# Shaping a minibinder against a Cellulomonas HD domain-containing protein

The target is an HD domain-containing protein from Cellulomonas, or possibly one domain of it: MPLPDLREAGALHDLGVIRTDQLPDLAARWLAADVVDSEAVRLLAGHARQDPEAIERLMRDALHEAQVEPLQGPSAAREVVLEHVSARWRLDHDTRGAVALLARLGESRPDLHLDEFIGLDDEWTGGWGRLAREVEAAAETTLSRSLPGS

The starting design is a minibinder of 94 residues: SLEEFLRDLKEILKESVREYGVDSSEVDEFHEEIAGEYLPGEDPDIFRVIFVFMAKSRQFLRRAVSPEKAREIARRLKRRVQEFLREEAEEEEE

In silico complex, binder last:
């Protein structure tokens, strides 16, 4: 997983792109890279992954301590998501996972304009008669066109 | 043609919901948006048009009809998509 900064991680967590149980490892990575350091981040880094209420509280504390402001509007949220997914996809090449994530987000947040991924995920799941390799190739093309760094 | 195909999808969706008394003006709106955004140009992307139309249709149907009816209507749309893709593949053989 790429290393977002605290603001990006907060936004990605709110959008469901980063899960609550991923936050302790992310906090440990921030400390190791010496890029974010606070009491809340230190506590978060050492926290058990199986206590989501405590983890979420510590994440909110970390954002508050850093005076992080929420992203302003759907365009900013879309940009952060696409940049994060692009970085992740370049590292792991998980085309199916990237499409599924963007489709799920497109369903919950129509204002992010991710409809193309909803349709692509629907074809991948339900089939329109294309071969699996053709659907995968189309998905790779769609990601290459839509994600930053084309 | 891709324009005729997209119009066919619109008409299938509108006709399918008419029997349930559903206002289909939203279908006209997103058809115009998709046509305006994705059809201009020398080589429009067929799958991009399909993906966006099917996503909008799914969102509309979720609000407009029962889940069972939405699945039935989605199957009609998918059948037309499959027909179009077969026609395109046959034309490219020659």

The target site is largely helical and acidic. Glu107, Asp115, Glu116, Asp122 and Glu123 lie among the nonpolar Pro110, Ile118 and Leu120, with Arg145 nearby, while a loop supplies Trp128 and Arg130.

All structures and outcomes here are computed, and none is confirmed by experiment. Each mutant is made from the current lead, meaning the best design so far, and is compared with it. Changes are always in the binder.

## Around the target's Trp128 loop

The first change is K78R, in binder helix 4. The starting design has no reliably predicted binding position, so Lys78 has no contacts to describe. In the prediction, K78R seems to enhance affinity greatly. Arg78 forms a salt bridge with target Asp122 and rests against Gly126 and Trp128. Its flat guanidinium group probably suits this spot because it can pair with an acid while lying against an aromatic ring. This mutant becomes the current lead.

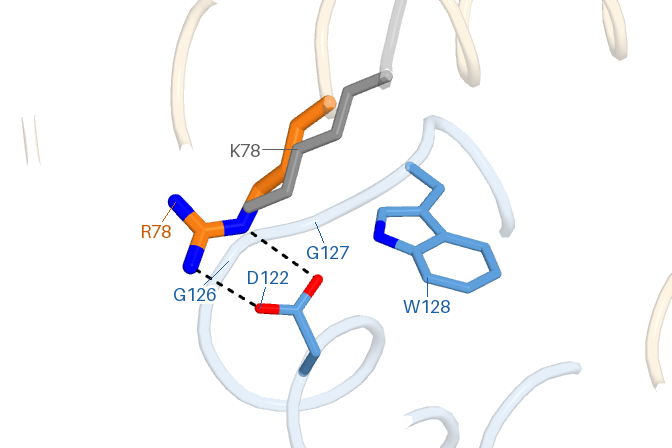
K78R beside target Asp122, Gly126 and Trp128, with the old side chain gray, the new one orange and target residues blue. Throughout, dashed lines are the polar contacts of just the one model drawn; only those that persist from model to model count as bonds in the text.

F47V changes a helix 3 phenylalanine that lies against target Arg130. For predicted binding, it is highly detrimental. The binder no longer settles into a dependable position. Valine is short and branched, and plausibly cannot replace the broad face that an aromatic ring offers an arginine. Phe47 stays.

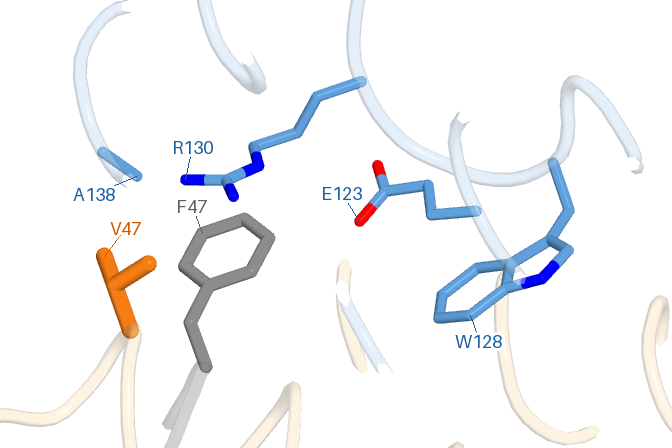
F47V near target Glu123, Trp128 and Arg130.

L85I, in helix 4, replaces a leucine touching target Trp128. Modelled engagement of the target improves, and the change is kept. Ile85 touches the same tryptophan. Elsewhere, binder Lys56 gains contact with target Asp115, while binder Arg58 loses its salt bridge to Asp122. The different branching may adjust the fit, but the contacts do not clearly explain the gain.

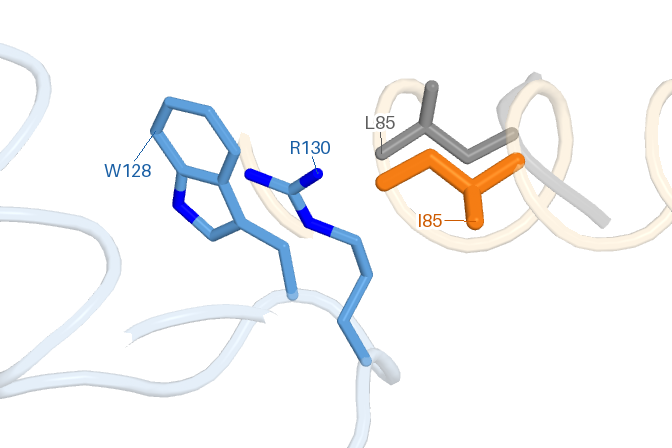
L85I beside target Trp128 and Arg130.

R78M replaces the arginine that pairs with target Asp122 and leans on Trp128. Computationally, this mutant binds far less favorably than the current lead. No clear binding arrangement emerges. Methionine is long and flexible but uncharged, which suggests that packing alone is insufficient here.

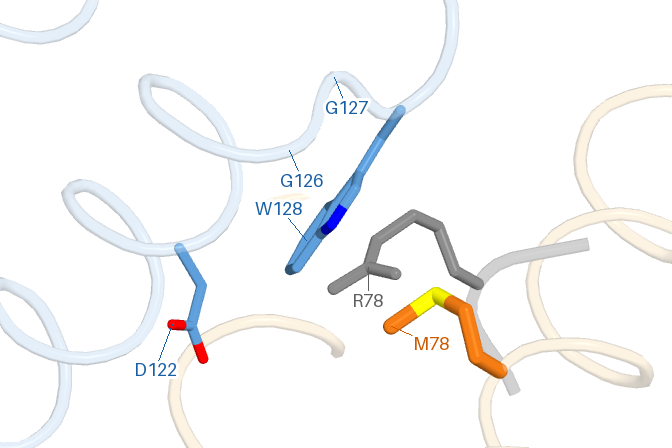
R78M with target Asp122, Gly126 and Trp128.

I50R puts a charge in helix 3, where Ile50 contacts target Trp128. It is predicted to make a much looser binder. The mutant cannot be placed with confidence. Although arginine suits position 78 beside the same ring, position 50 may need a compact nonpolar group, since burying a charge without a partner is costly. Ile50 remains.

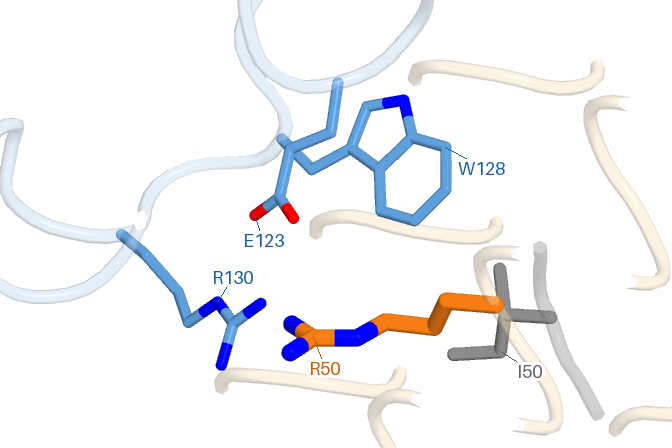
I50R laid onto the earlier design's pose, near target Glu123, Trp128 and Arg130.

R78Y substitutes an aromatic ring for the arginine touching target Asp122 and Trp128. It seems to diminish modelled affinity sharply. The binder's placement again becomes uncertain. Tyrosine cannot make a salt bridge, yet positively charged lysine also fares poorly, so this position probably needs arginine's shape and reach along with its charge. Arg78 is retained.

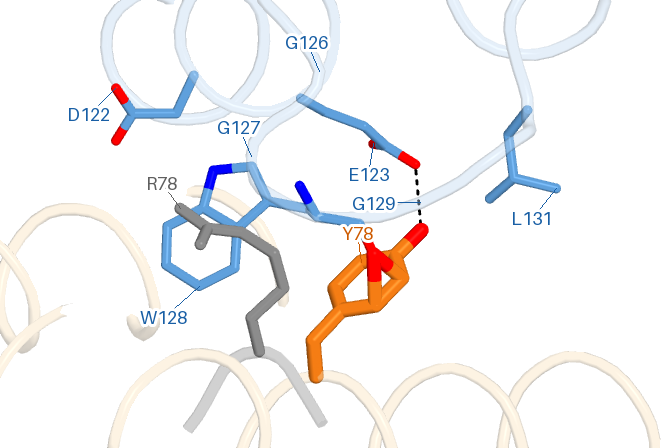
R78Y among target Asp122, Glu123, Trp128 and Leu131.

## The helix face at target Asp115 and Glu116

A55R enlarges a helix 3 alanine that nestles against target Asp115 and Ile118. For binding, the change is predicted to be severely detrimental. No trustworthy complex results. A nearby acid might look like a partner for arginine, but the helices probably approach too closely to admit it. Ala55 stays.

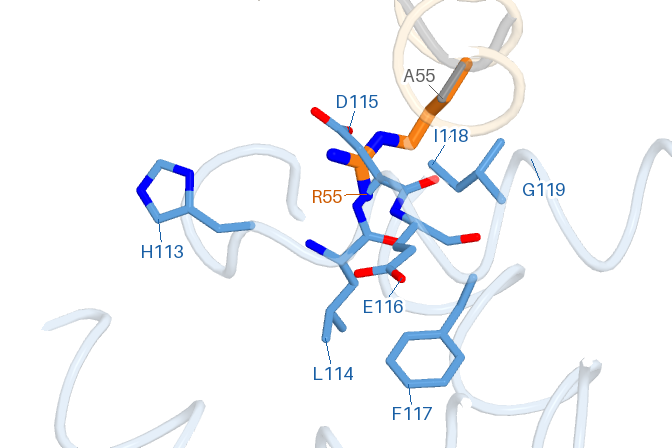
A55R laid onto the earlier design's pose, beside target Asp115, Ile118 and Gly119.

R48Q neutralizes a helix 3 arginine that forms a salt bridge with target Glu116 but also lies near the positive Arg145. Predicted engagement falls below that of the current lead. Gln48 still touches Glu116, without the salt bridge, and binder Arg58 regains its pairing with target Asp122. The attraction to Glu116 apparently outweighs any repulsion from Arg145, and Arg48 is kept.

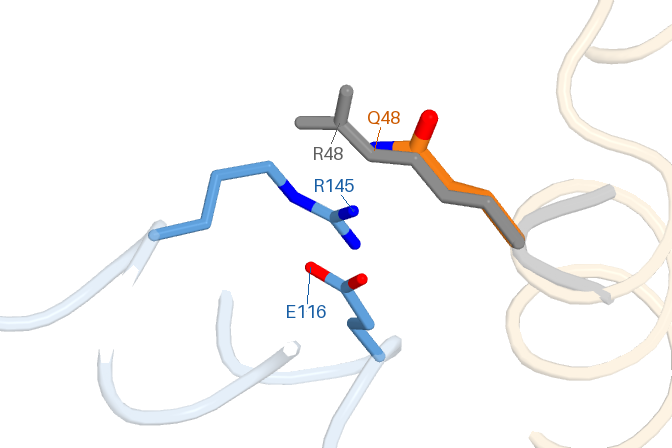
R48Q with target Glu116 and Arg145.

K56Y, also in helix 3, replaces a lysine that lies against target Asp115 and pairs with its charge. Computationally, the mutant binds much less favorably. It has no well-defined position on the target. The lost salt bridge, the bulky ring or both could be responsible, and the change is dropped.

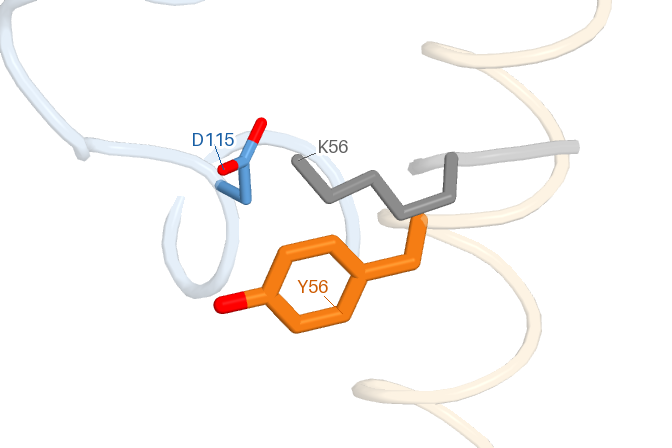
K56Y beside target Asp115.

## Between target Glu123 and Arg130

I85Y places a larger side chain where the helix 4 isoleucine meets target Trp128. The expected result is a looser binder than the current lead. Tyr85 hydrogen bonds to target Glu123 and touches Trp128 and Arg130. However, binder Phe47 loses contact with Trp128, and binder Gln82 loses its hydrogen bond to the target's Gly127 backbone. The ring may disturb its neighbors more than its own contacts can repay. Ile85 stays.

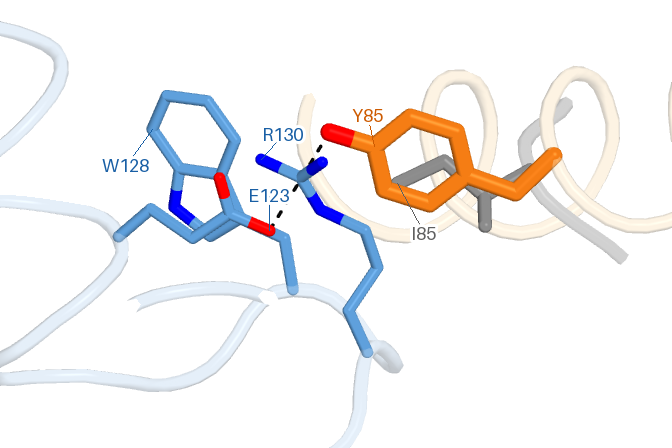
I85Y near target Glu123, Trp128 and Arg130.

F51N puts a small polar residue in helix 3, where Phe51 touches target Glu116, Gly119, Leu120 and Trp128. It appears to enhance predicted affinity. Asn51 stays against Gly119 and Leu120 and hydrogen bonds to Glu123 and Arg130. Binder Arg58 regains its salt bridge to Asp122, and binder Gln82 shifts its hydrogen bond to the Trp128 backbone. An amide both donates and accepts hydrogen bonds, so it probably matches these charged neighbors better than a nonpolar ring does. This mutant becomes the current lead.

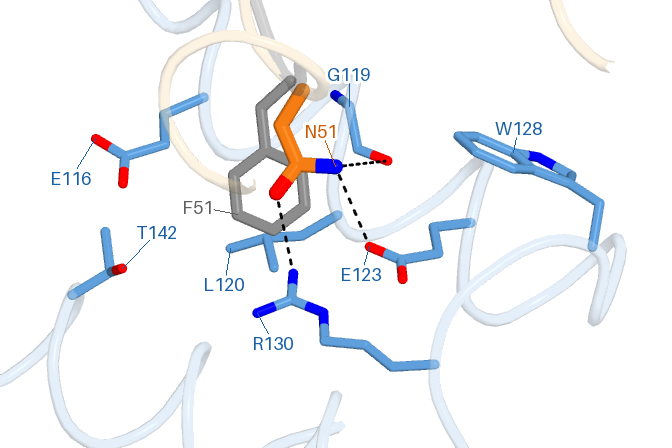
F51N among target Gly119, Leu120, Glu123, Trp128 and Arg130.

The next mutant combines F47L, I50V and K56M. On the target, the old residues respectively touch Arg130, touch Trp128 and form a salt bridge with Asp115. For computed binding, the combination is strongly detrimental. Each new residue still touches the old partner, but Met56 cannot form a salt bridge. Binder Arg78 also loses its pairing with Asp122, and Asn51 its hydrogen bond to Arg130. These polar losses may explain the decline, though no single change can be blamed. None is carried forward.

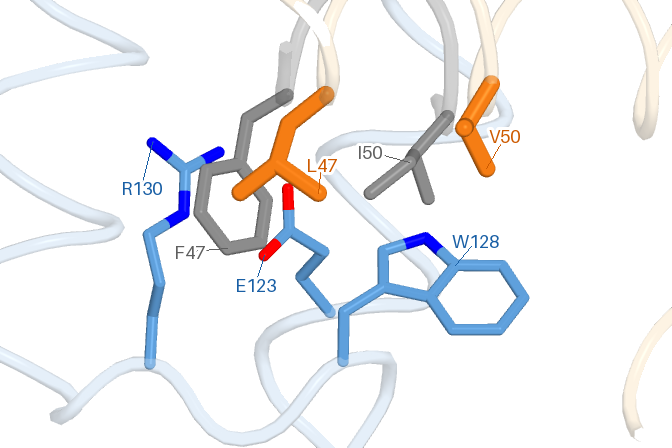
F47L and I50V near target Glu123, Trp128 and Arg130.

## The surface around target Glu107 and Ile118

R58L replaces a helix 3 arginine that forms salt bridges with target Glu107 and Asp122. Modelled engagement is comparable to that of the current lead. Leu58 rests against Asp122, and binder Gln59 gains contact with target Ile118. These salt bridges may contribute little, or the new packing may offset their loss. The current lead keeps Arg58.

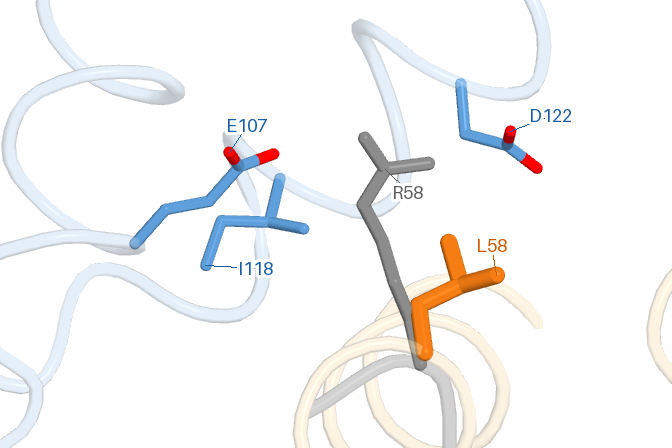
R58L with target Glu107, Ile118 and Asp122.

A55G removes the methyl group that meets target Asp115 and Ile118. Computationally, this mutant binds about as well as the current lead. Gly55 only grazes those residues and Gly119. Binder Arg58 gains contact with target Ile118, and binder Gln59 with Pro110 and Asp115, while binder Asn51, Arg62 and Gln82 lose polar interactions. Gains and losses seem to cancel, and this mutant is not adopted.

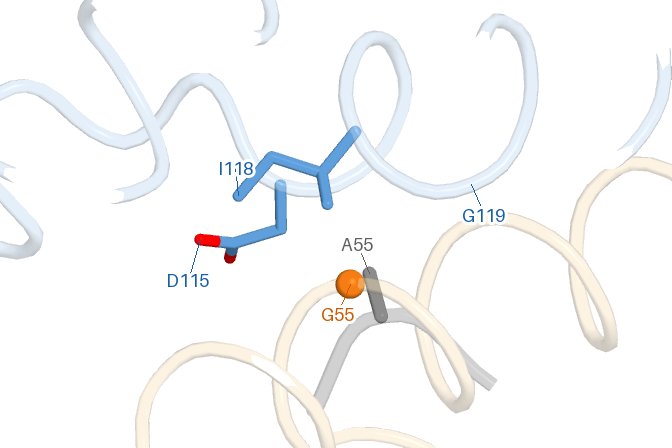
A55G beside target Asp115, Ile118 and Gly119.

Another mutant combines A55G, Q59I and E94Q. Ala55 touches target Asp115 and Ile118, Gln59 in helix 3 hydrogen bonds to the target's Gly106 backbone, and the terminal Glu94 makes no lasting contact. Together, the changes are predicted to make a tighter binder. Ile59 lies against target Pro110 and Ile118, and binder Arg58 also reaches Ile118. Gly55 just brushes the surface, and Gln94 has no consistent partner. Since A55G alone is neutral, nonpolar packing by Ile59 is a plausible explanation, but its effect is not isolated and may depend on the other changes. All three are kept.

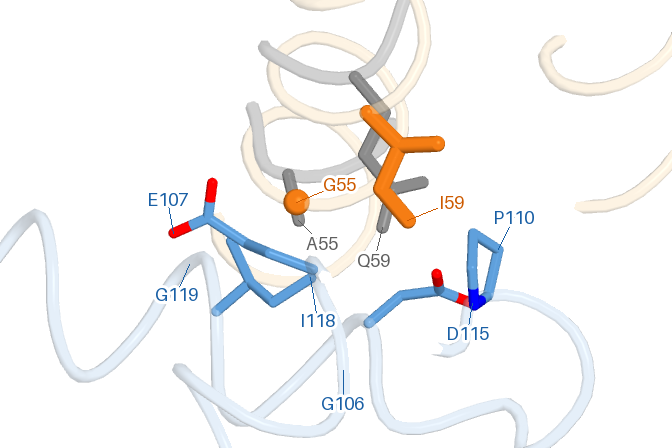
Q59I and A55G near target Gly106, Pro110, Asp115 and Ile118.

## The whole interface

The best design carries F51N, A55G, Q59I, K78R, L85I and E94Q. Its interface is confidently predicted, and its computed binding is far better than that of the starting design.

Its sequence is: SLEEFLRDLKEILKESVREYGVDSSEVDEFHEEIAGEYLPGEDPDIFRVINVFMGKSRIFLRRAVSPEKAREIARRLRRRVQEFIREEAEEEEQ

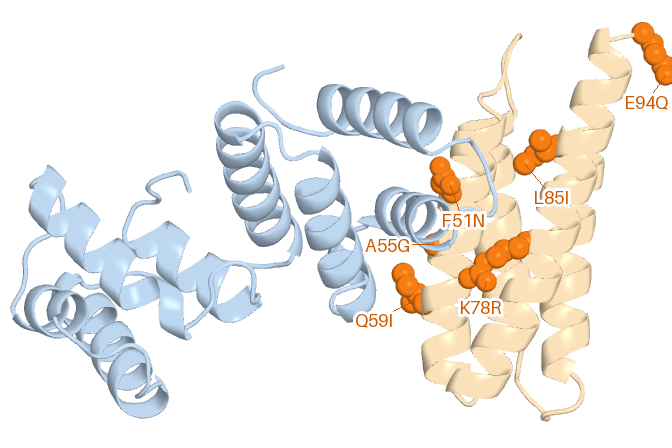
The final complex, with the target pale blue, the binder pale orange and side chains that differ from the start shown as orange spheres.

The predictions favor a binder whose helices 3 and 4 surround target Trp128 and meet the neighboring acids with well-placed positive charges. Position 78 favors arginine over lysine, methionine or tyrosine, probably because it engages Asp122 and Trp128 together. Binder Arg48 and Lys56 are worth preserving opposite target Glu116 and Asp115, whereas the charge at position 58 appears dispensable.

Near the target loop, the predictions favor isoleucine at binder positions 50 and 85, phenylalanine at 47, and asparagine at 51 to hydrogen bond with target Glu123 and Arg130. Further along helix 3, they favor a tiny side chain at 55 and, less certainly, a nonpolar one at 59 facing target Pro110 and Ile118. They argue against arginine at 50 or 55, tyrosine at 56 or 85, valine at 47, and removing the charge at 48 or 78.